The target is a secreted protein with the sequence: MPLLVPPAPAPALLSVLAALSSPTAVLEARTPALRTAEGPLDAEHPLPVHVFEPASVPGALPQARLTGWRFHIRVGARVAAAGETVATPDGWVFSRFSEGPYLVSTERALRQADALPATYQPHLLSVPGLYMLALWLHAVPRADAATAQPDPADLLIPLAPAPPGIASHRVYRLVELAPVLNVRLAPPPLAGSPA

The starting binder is a nanobody, numbered sequentially along its chain: QVQLQESGGGLVQTGGSLRLSCKASGRTESIYLMAWSRQAPGKQREFVASIDFIEDYIYYSGSVKGRFTVSRDNAKETVYLQMNDLKPEDSAVYYCAATPRLVVTPGERYRLYWGRGTQVTVSS

Backbone model:
């Protein structure tokens, strides 16, 4: 089933597109494919980026905090880079261009999601404490991306590279993976806690 | 292939008003979004305001909110920027921009077209 890509805020989209016109922003990027690109550069496929916030109560769903929007930058038939934006007091602004293993891994995860029998709204879920990024498939496909929160029907696809013990490109139910993330992010237990 | 033509720039006293317009021509049927940006000498180009053509959602930068109003003419691919209570720091070249949806392969892509700009100078 096709994904329902959420609309990005106009300032986020415009800031990325303006940066593609900036020789300074393109030249300072560590994205050789973008710097040597021939032909028009297009932004596509906005993905809202959230930071994973572990549940404070055992058994509760985690929370997600919206921190940015990421776009794929296309040159002809290929995606050459990602353009990333962040929130500031003045609104959504361009942060940087990037490439690396997450670019290819995101494209693969999106193809996996498109082959699923149900329709999802795609998000990125960052787990900075574990150096992890996942495609978050939200089961409410018409949700407002700014207020979207984990739902029991949601899926996660960890992107490569993934932490040890978490399989990259495996489709997890969010309720299956989130407790694992909670444990790995929790502080060590106090001495003498009951079993 | 979208062409943009701004007009309405000029000299104005502090506290005055100007109205900029931008007419889009060429392949305008796919325009998703039009926007205004500005660039003062020695500064980076900054976002001012935008309007989408799907839901007519309007967004303003914090520096102009409450003083500037963006609107569009539904019969023409023309957007306006009404600038009220102008200040010397509003002096800049104002650029119109348009973002059509490019439906050239499966999915949708976005590209930015710029106008040539129109000068606004606010005297003290």
């Amino acid at each position: 089933m096709p994904l329902l890509v959420p609309p990005a805020p106009a300032p986020a989209l415009l800031s990325v597109l303006a940066a593609l016109s900036s020789p300074t922003a393109v030249l300072e990027a560590r994205t050789p494919a973008l710097r040597t690109a021939e032909g028009p550069l297009d932004a596509e496929h906005p993905l809202p980026v959230h930071v994973f916030e572990p549940a404070s109560v055992p058994g509760a769903l985690p929370q997600a905090r919206l921190t940015g929007w990421r776009f794929h930058i296309r040159v002809g038939a290929r995606v050459a880079a990602a353009g990333e934006t962040v929130a500031t007091p003045d609104g959504w602004v361009f942060s940087r261009f990037s490439e690396g293993p997450y670019l290819v891994s995101t494209e693969r995860a999106l193809r996996q999601a498109d082959a699923l029998p149900a329709t999802y709204q795609p998000h990125l879920l960052s787990v900075p404490g574990l150096y992890m990024l996942a495609l978050w498939l939200h089961a409410v496909p018409r949700a407002d991306a700014a207020t979207a929160q984990p739902d029991p029907a949601d899926l996660l696809i960890p992107l490569a590279p993934a932490p040890p013990g978490i399989a990259s490109h495996r489709v997890y139910r969010l309720v299956e993976l989130a407790p694992v993330l909670n444990v790995r992010l929790a502080p060590p237990p106090l001495a003498g806690s009951p079993a | 292939q979208v062409q943009l033509q701004e007009s309405g720039g000029g000299l104005v006293q502090t506290g005055g008003s100007l109205r900029l317009s931008c007419k889009a021509s060429g392949r305008t049927e796919s325009i998703y979004l039009m926007a205004w940006s500005r660039q003062a000498p020695g500064k980076q180009r900054e976002f001012v305001a935008s309007i989408d053509f799907i839901e007519d959602y309007i967004y303003y930068s914090g520096s102009v909110k409450g003083r500037f109003t963006v609107s569009r003419d539904n019969a023409k691919e023309t957007v306006y920027l009404q600038m009220n209570d102008l200040k010397p720091e509003d002096s800049a070249v104002y650029y119109c921009a348009a973002t059509p949806r490019l439906v050239v392969t499966p999915g949708e892509r976005y590209r930015l077209y710029w106008g040539r700009g129109t000068q606004v100078t606010v005297s003290s």

Every structure and binding outcome here comes from prediction, and none is measured.

## Trial 1

The binder's tyrosine 59, in CDR2, goes to isoleucine, and arginine 111, in CDR3, to phenylalanine. The variant is predicted to be a far worse binder than the starting design. There, Tyr59 rests on the target's Pro11, while Arg111 lies against target Pro40 and forms a salt bridge with Asp42. The variant cannot be placed reliably. Phenylalanine has no charge to offer Asp42, but either edit could be responsible, and neither is kept.

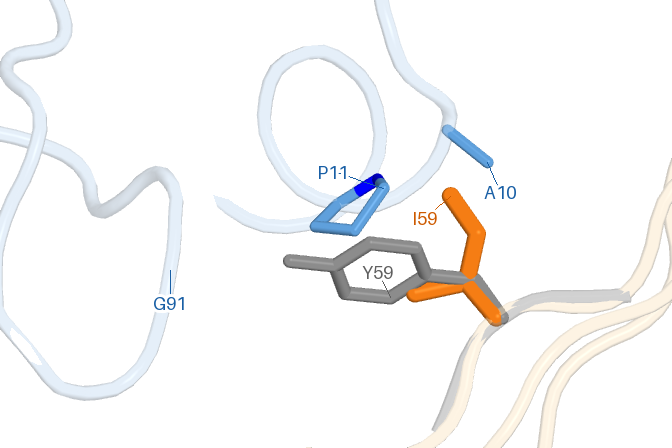
Tyrosine 59 to isoleucine, overlaid on the earlier pose near target Ala10, Pro11 and Gly91, with the old side chain gray, the new one orange and target residues blue. In every panel, a dashed line is a polar contact in that particular model; only those that persist from model to model count as bonds in the text.

## Trial 2

Threonine 99, in CDR3, goes to valine. In our computational screen, this strengthens binding greatly. Both side chains contact Leu17 on a target helix. Valine has much the same shape but swaps a hydroxyl for a methyl, which probably suits this nonpolar neighbour better. Elsewhere, the binder's Tyr32 gains a hydrogen bond to the target's Ala8 backbone, Gly107 gains a backbone hydrogen bond with target His45, and Glu108 reaches target Val5. Framework contacts with target Pro11 and Ala18 lapse. The Val99 variant becomes the current lead.

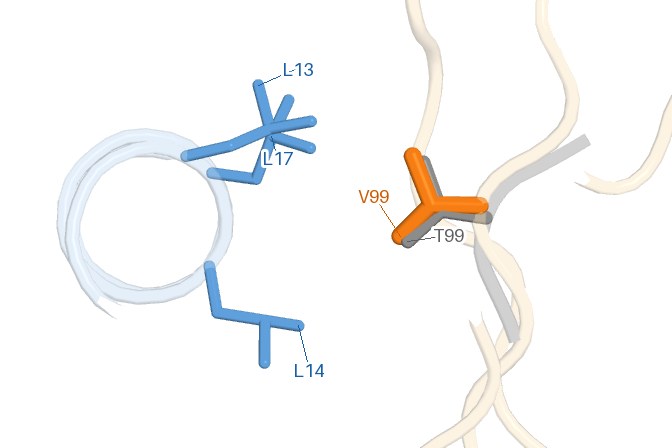
Threonine 99 to valine, with target Leu13, Leu14 and Leu17.

## Trial 3

Tyrosine 32, in CDR1, goes to isoleucine, and arginine 111 to glutamate. Per the model, binding moves sharply downward from the current lead, and no dependable pose emerges. Tyr32 touches target Leu13 and hydrogen bonds to the Ala8 backbone, a bond the isoleucine side chain cannot make. Glutamate would face target Asp42 with a like charge. Both edits are plausible causes, and both are dropped.

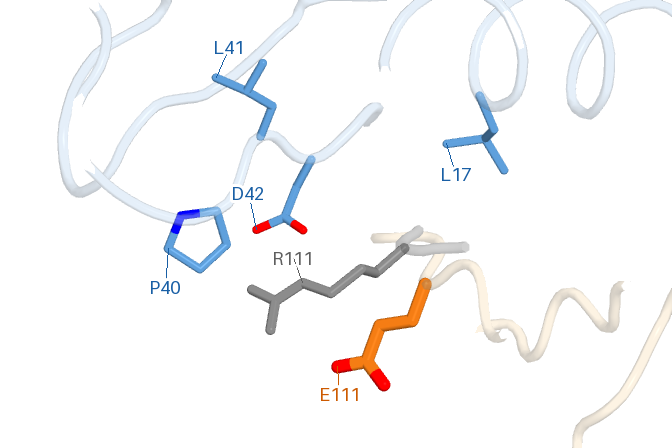
Arginine 111 to glutamate, with target Leu17, Pro40, Leu41 and Asp42.

## Trial 4

Aspartate 52, in CDR2, goes to glutamate, and tyrosine 110, in CDR3, to phenylalanine. The variant is expected to bind about as well as the current lead. The longer Glu52 settles against target Ala10, which aspartate only grazes. Phe110 loses target Pro46 but keeps the Leu13 contact and the backbone hydrogen bond with Ala43. The binder's Trp114 regains target Ala18, while the contacts gained in trial 2 disappear. Gains and losses may cancel, and the lead stands.

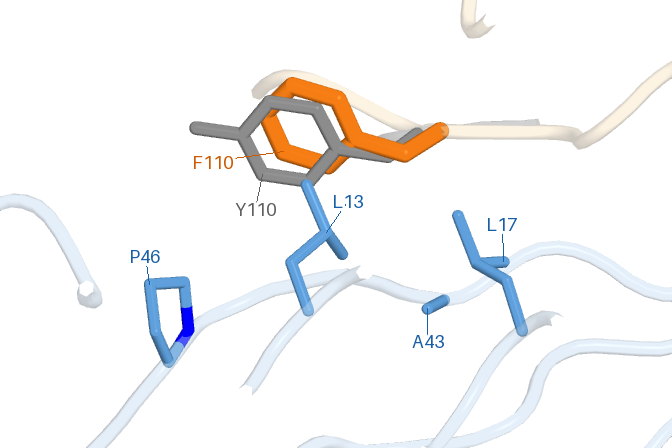
Tyrosine 110 to phenylalanine, with target Leu13, Leu17, Ala43 and Pro46.

## Trial 5

Arginine 111 alone goes to isoleucine. Our screen predicts much weaker binding. Isoleucine loses target Pro40 and only brushes Asp42, with no salt bridge. The binder's Arg109 pairs with Asp42 instead, apparently without making up the loss. This single edit suggests that arginine's reach and charge matter at position 111, and Arg111 stays.

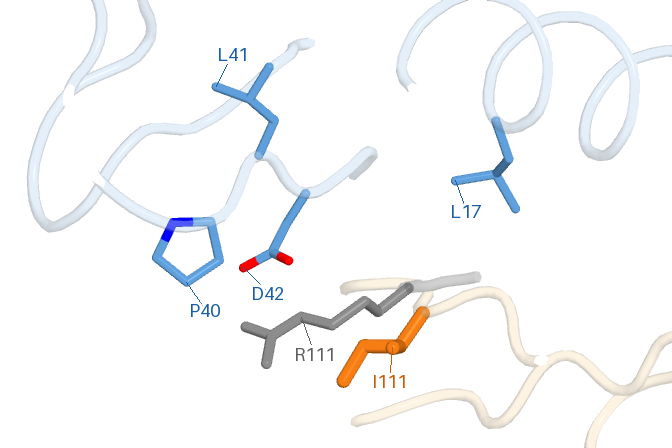
Arginine 111 to isoleucine, with target Leu17, Pro40, Leu41 and Asp42.

## Trial 6

In CDR3, leucine 102 goes to glutamine and arginine 111 to tyrosine. Modelled binding falls far below that of the current lead. Leu102 has only a marginal contact with target Asp42, and glutamine has no lasting contact at all. Tyr111 lies against Asp42 but gives up Pro40 and the salt bridge, and Arg109 again takes over the pairing. The resemblance to trial 5 points toward position 111, though Gln102 may contribute. Neither edit is kept.

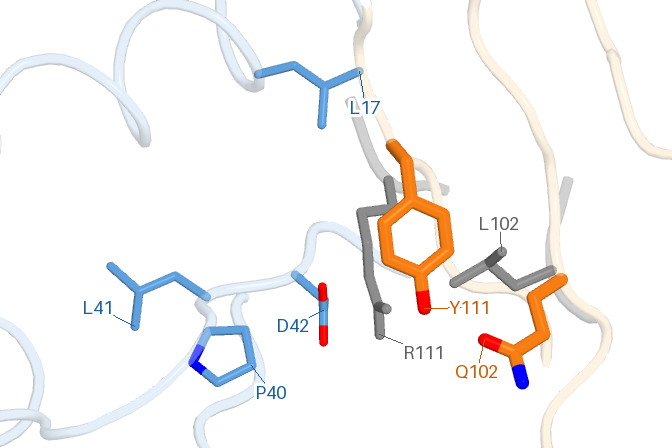
Arginine 111 to tyrosine and leucine 102 to glutamine, with target Leu17, Pro40, Leu41 and Asp42.

## Trial 7

Tyrosine 59 goes to lysine, and proline 106, in CDR3, to tyrosine. The variant is predicted to be a much poorer binder than the current lead. Tyr59 covers target Ala10 and Pro11, whereas lysine keeps only Pro11 and brings a charge to a nonpolar patch. Pro106 skims target His45, while Tyr106 meets Leu3 instead. The neighbouring Gly107 and Glu108 lose their backbone hydrogen bonds with His45, so removing proline may reshape the loop. The effects cannot be separated, and both edits are discarded.

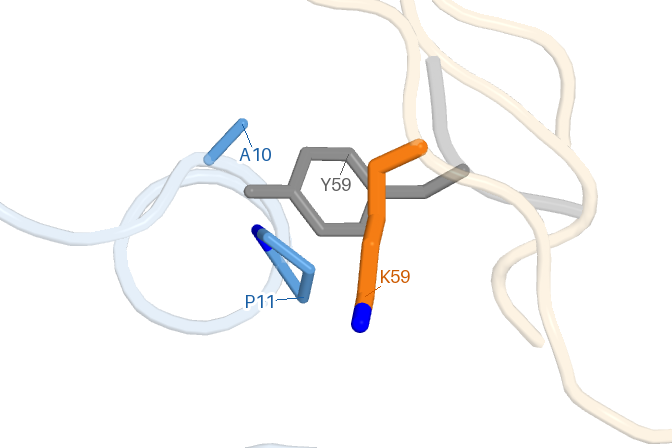
Tyrosine 59 to lysine, with target Ala10 and Pro11.

## Trial 8

Valine 99 and glutamate 108, both in CDR3, go to isoleucine. Our screen predicts essentially unchanged binding. The larger Ile99 reaches target Leu13 and Leu14 as well as Leu17. Ile108, however, gives up target Val5, Pro46 and the backbone hydrogen bond with His45, and only skims Ala43, Glu44 and His45. Fuller packing on the helix may offset a looser loop. The lead keeps Val99 and Glu108.

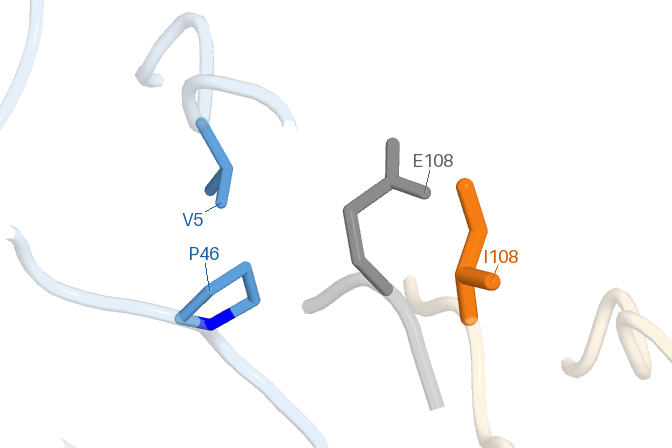
Glutamate 108 to isoleucine, with target Val5 and Pro46.

## Trial 9

In CDR3, arginine 109 goes to threonine and tyrosine 110 to glycine. Per the model, binding drops steeply, and the variant's placement is uncertain. In the current lead, Arg109 lies against target Asp42, Glu44 and Arg74, forming a salt bridge with Glu44 despite the like charge of Arg74. Tyr110 contacts target Leu13 and Pro46. Threonine cannot make the salt bridge, while glycine removes the ring and may loosen the backbone that bonds to target Ala43. Either loss could matter, and neither edit is kept.

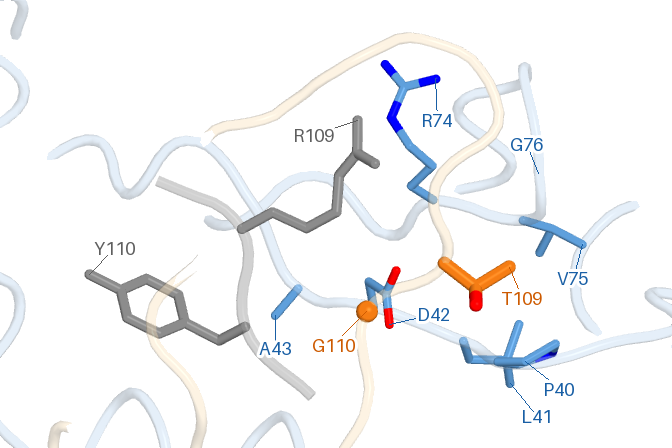
Arginine 109 to threonine and tyrosine 110 to glycine, overlaid on the earlier pose near target Asp42, Ala43 and Arg74.

## Trial 10

Alanine 35, in CDR1, goes to tryptophan, and arginine 111 to asparagine. The variant is expected to bind far less well than the current lead, and it yields no trustworthy pose. Ala35 sits against target Leu14, where tryptophan may not fit. Asparagine is short and neutral, so it cannot replace the salt bridge to target Asp42. With position 111 already known to be sensitive, this says little about Trp35 itself. The lead is unchanged.

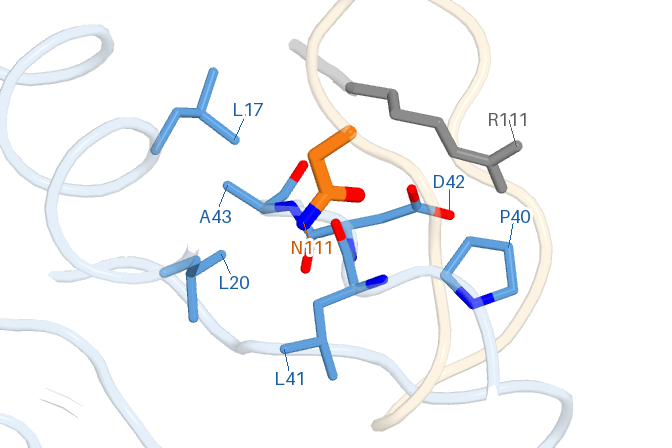
Arginine 111 to asparagine, overlaid on the earlier pose near target Pro40, Leu41, Asp42 and Ala43.

## Trial 11

Tyrosine 57, in CDR2, goes to isoleucine, and tyrosine 110 to phenylalanine. In our computational screen, the pair strengthens binding. Neither residue at position 57 makes lasting contact with the target. Phe110 again loses target Pro46 while keeping Leu13 and the backbone bond with Ala43. The binder's Phe47, Tyr59 and Trp114 gain contacts with target Pro11, Pro9 and Ala18, respectively, and the contacts gained in trial 2 lapse. Phe110 brought no net gain alongside Glu52 in trial 4, so Ile57 may act indirectly, but the contacts do not settle this. Both edits enter the current lead.

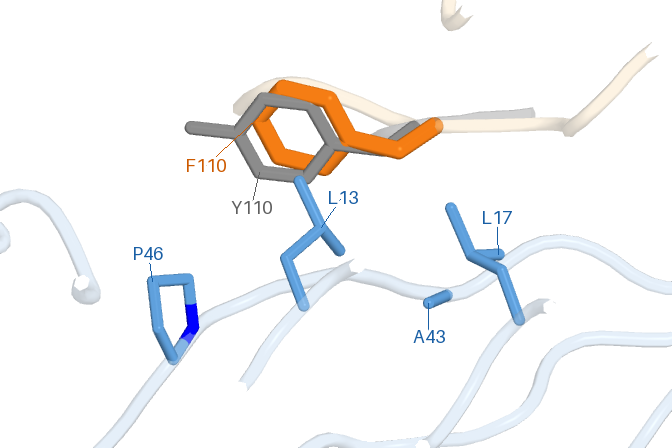
Tyrosine 110 to phenylalanine, with target Leu13, Leu17, Ala43 and Pro46.

## Trial 12

In CDR3, arginine 109 goes to aspartate and leucine 112 to phenylalanine. Modelled binding moves far downward from the current lead, with no reliable pose. Aspartate would replace the salt bridge to target Glu44 with a negative charge near both Glu44 and Asp42, which may outweigh any attraction to Arg74. Phenylalanine might also crowd target Leu17, where Leu112 rests. Neither edit is isolated, and both are dropped.

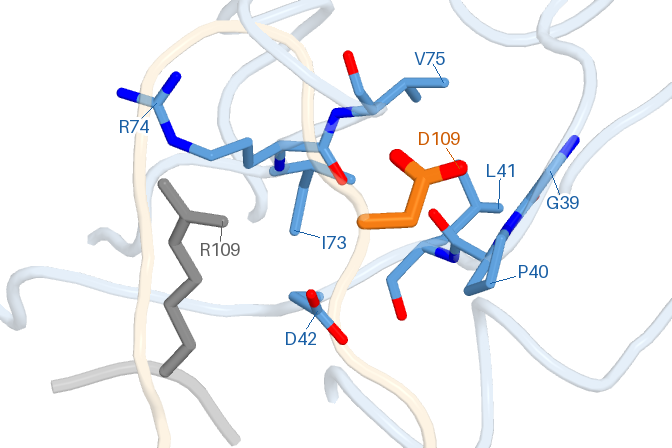
Arginine 109 to aspartate, overlaid on the earlier pose near target Leu41, Asp42 and Arg74.

## Trial 13

Arginine 111 alone goes to tyrosine. The variant is predicted to bind much more weakly than the current lead. Tyrosine only grazes target Leu17 and Asp42, losing Pro40 and the salt bridge. Arg109 once more pairs with Asp42, while the binder's Trp114 loses its contact with target Ala18 and its hydrogen bond to Ser21. Tyr111 is thus unfavorable even without the Gln102 of trial 6, and arginine stays.

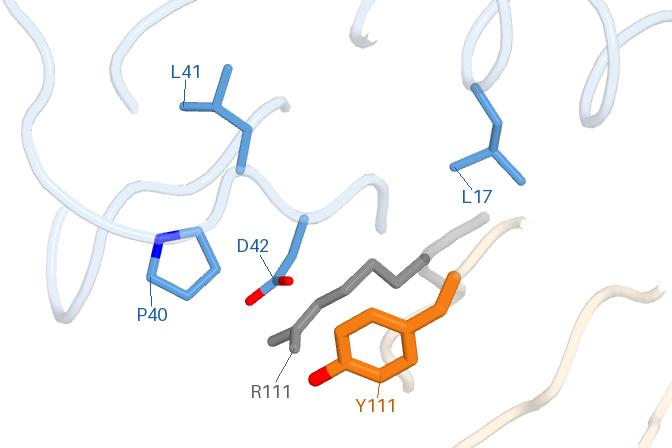
Arginine 111 to tyrosine, with target Leu17, Pro40, Leu41 and Asp42.

## Trial 14

In CDR2, serine 50 goes to leucine and aspartate 52 to glutamate. Our screen predicts stronger binding. Ser50 only brushes target Ala10 and Leu14, whereas leucine nestles against Ala10, Pro11 and Leu14. Glu52 reaches Ala10, where aspartate has no lasting contact. The binder's Leu33, Phe47 and Tyr59 give up target Leu14, Pro11 and Pro9, respectively. Leucine covering the nonpolar helix face is a plausible explanation, though its effect is not separated from that of Glu52. Both edits join the current lead.

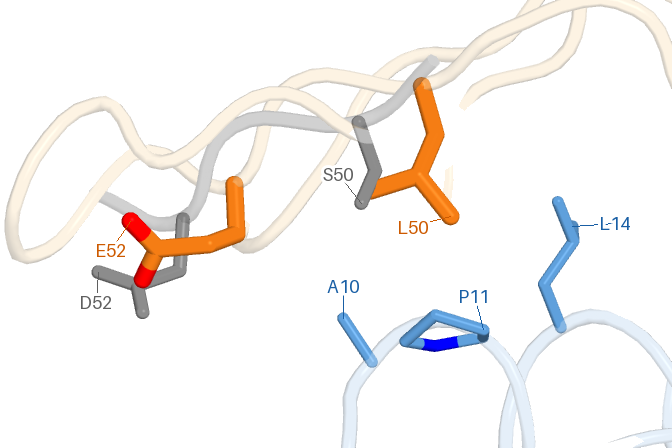
Serine 50 to leucine and aspartate 52 to glutamate, with target Ala10, Pro11 and Leu14.

## Trial 15

Tyrosine 59 goes to serine, and arginine 111 to leucine. Per the model, binding falls well below that of the current lead, a large loss. The small serine scarcely reaches target Pro11, which the tyrosine ring covers. Leu111 touches target Asp42 but loses Pro40 and the salt bridge, in line with the other replacements here. A new contact between the binder's Leu112 and target Ala18 apparently does not compensate. Neither edit is kept.

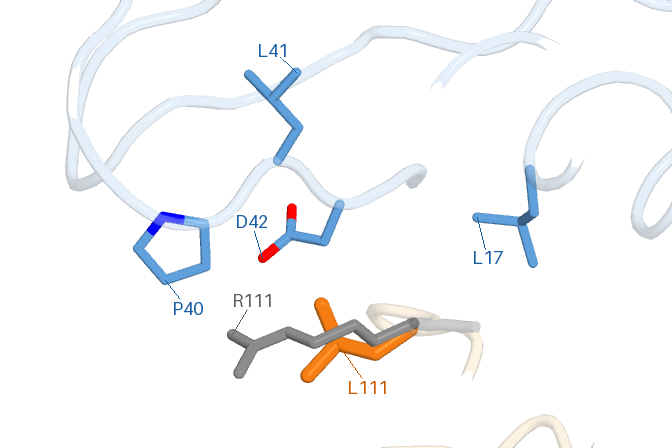
Arginine 111 to leucine, with target Leu17, Pro40, Leu41 and Asp42.

## What this target wants

The best design is the lead from trial 14, carrying Leu50, Glu52, Ile57, Val99 and Phe110. It has a confidently modelled interface and is predicted to bind far better than the start.

Its sequence is: QVQLQESGGGLVQTGGSLRLSCKASGRTESIYLMAWSRQAPGKQREFVALIEFIEDIIYYSGSVKGRFTVSRDNAKETVYLQMNDLKPEDSAVYYCAAVPRLVVTPGERFRLYWGRGTQVTVSS

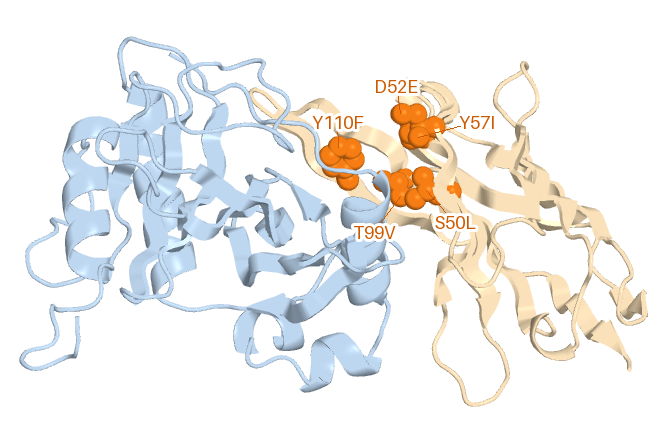
The final complex, with the target pale blue, the binder pale orange and side chains that differ from the start as orange spheres.

The predictions favor nonpolar cover for the target helix from Ala10 to Ala18. Valine in place of threonine at binder position 99, against target Leu17, is the only gain traced to a single edit. Leu50 with Glu52 is favored near target Ala10, Pro11 and Leu14. The binder's Tyr32, Leu33, Ala35, Phe47, Tyr59, Leu112 and Trp114 complete this surface. Ile57 is favored together with Phe110, for reasons that remain unclear.

At the target's acidic strand, the predictions favor arginine at binder positions 111 and 109, paired with Asp42 and Glu44, respectively. The evidence is strongest for Arg111, since Arg109 is only replaced alongside other edits. Between them, position 110 accepts either tyrosine or phenylalanine, with its ring on target Leu13 and its backbone bonded to Ala43.

Above all, the predictions argue against neutral or acidic replacements for either arginine. More tentatively, because these edits only come in pairs, they disfavor removing the rings at 32, 59 and 110, replacing Pro106, or adding bulk at 35 and 112.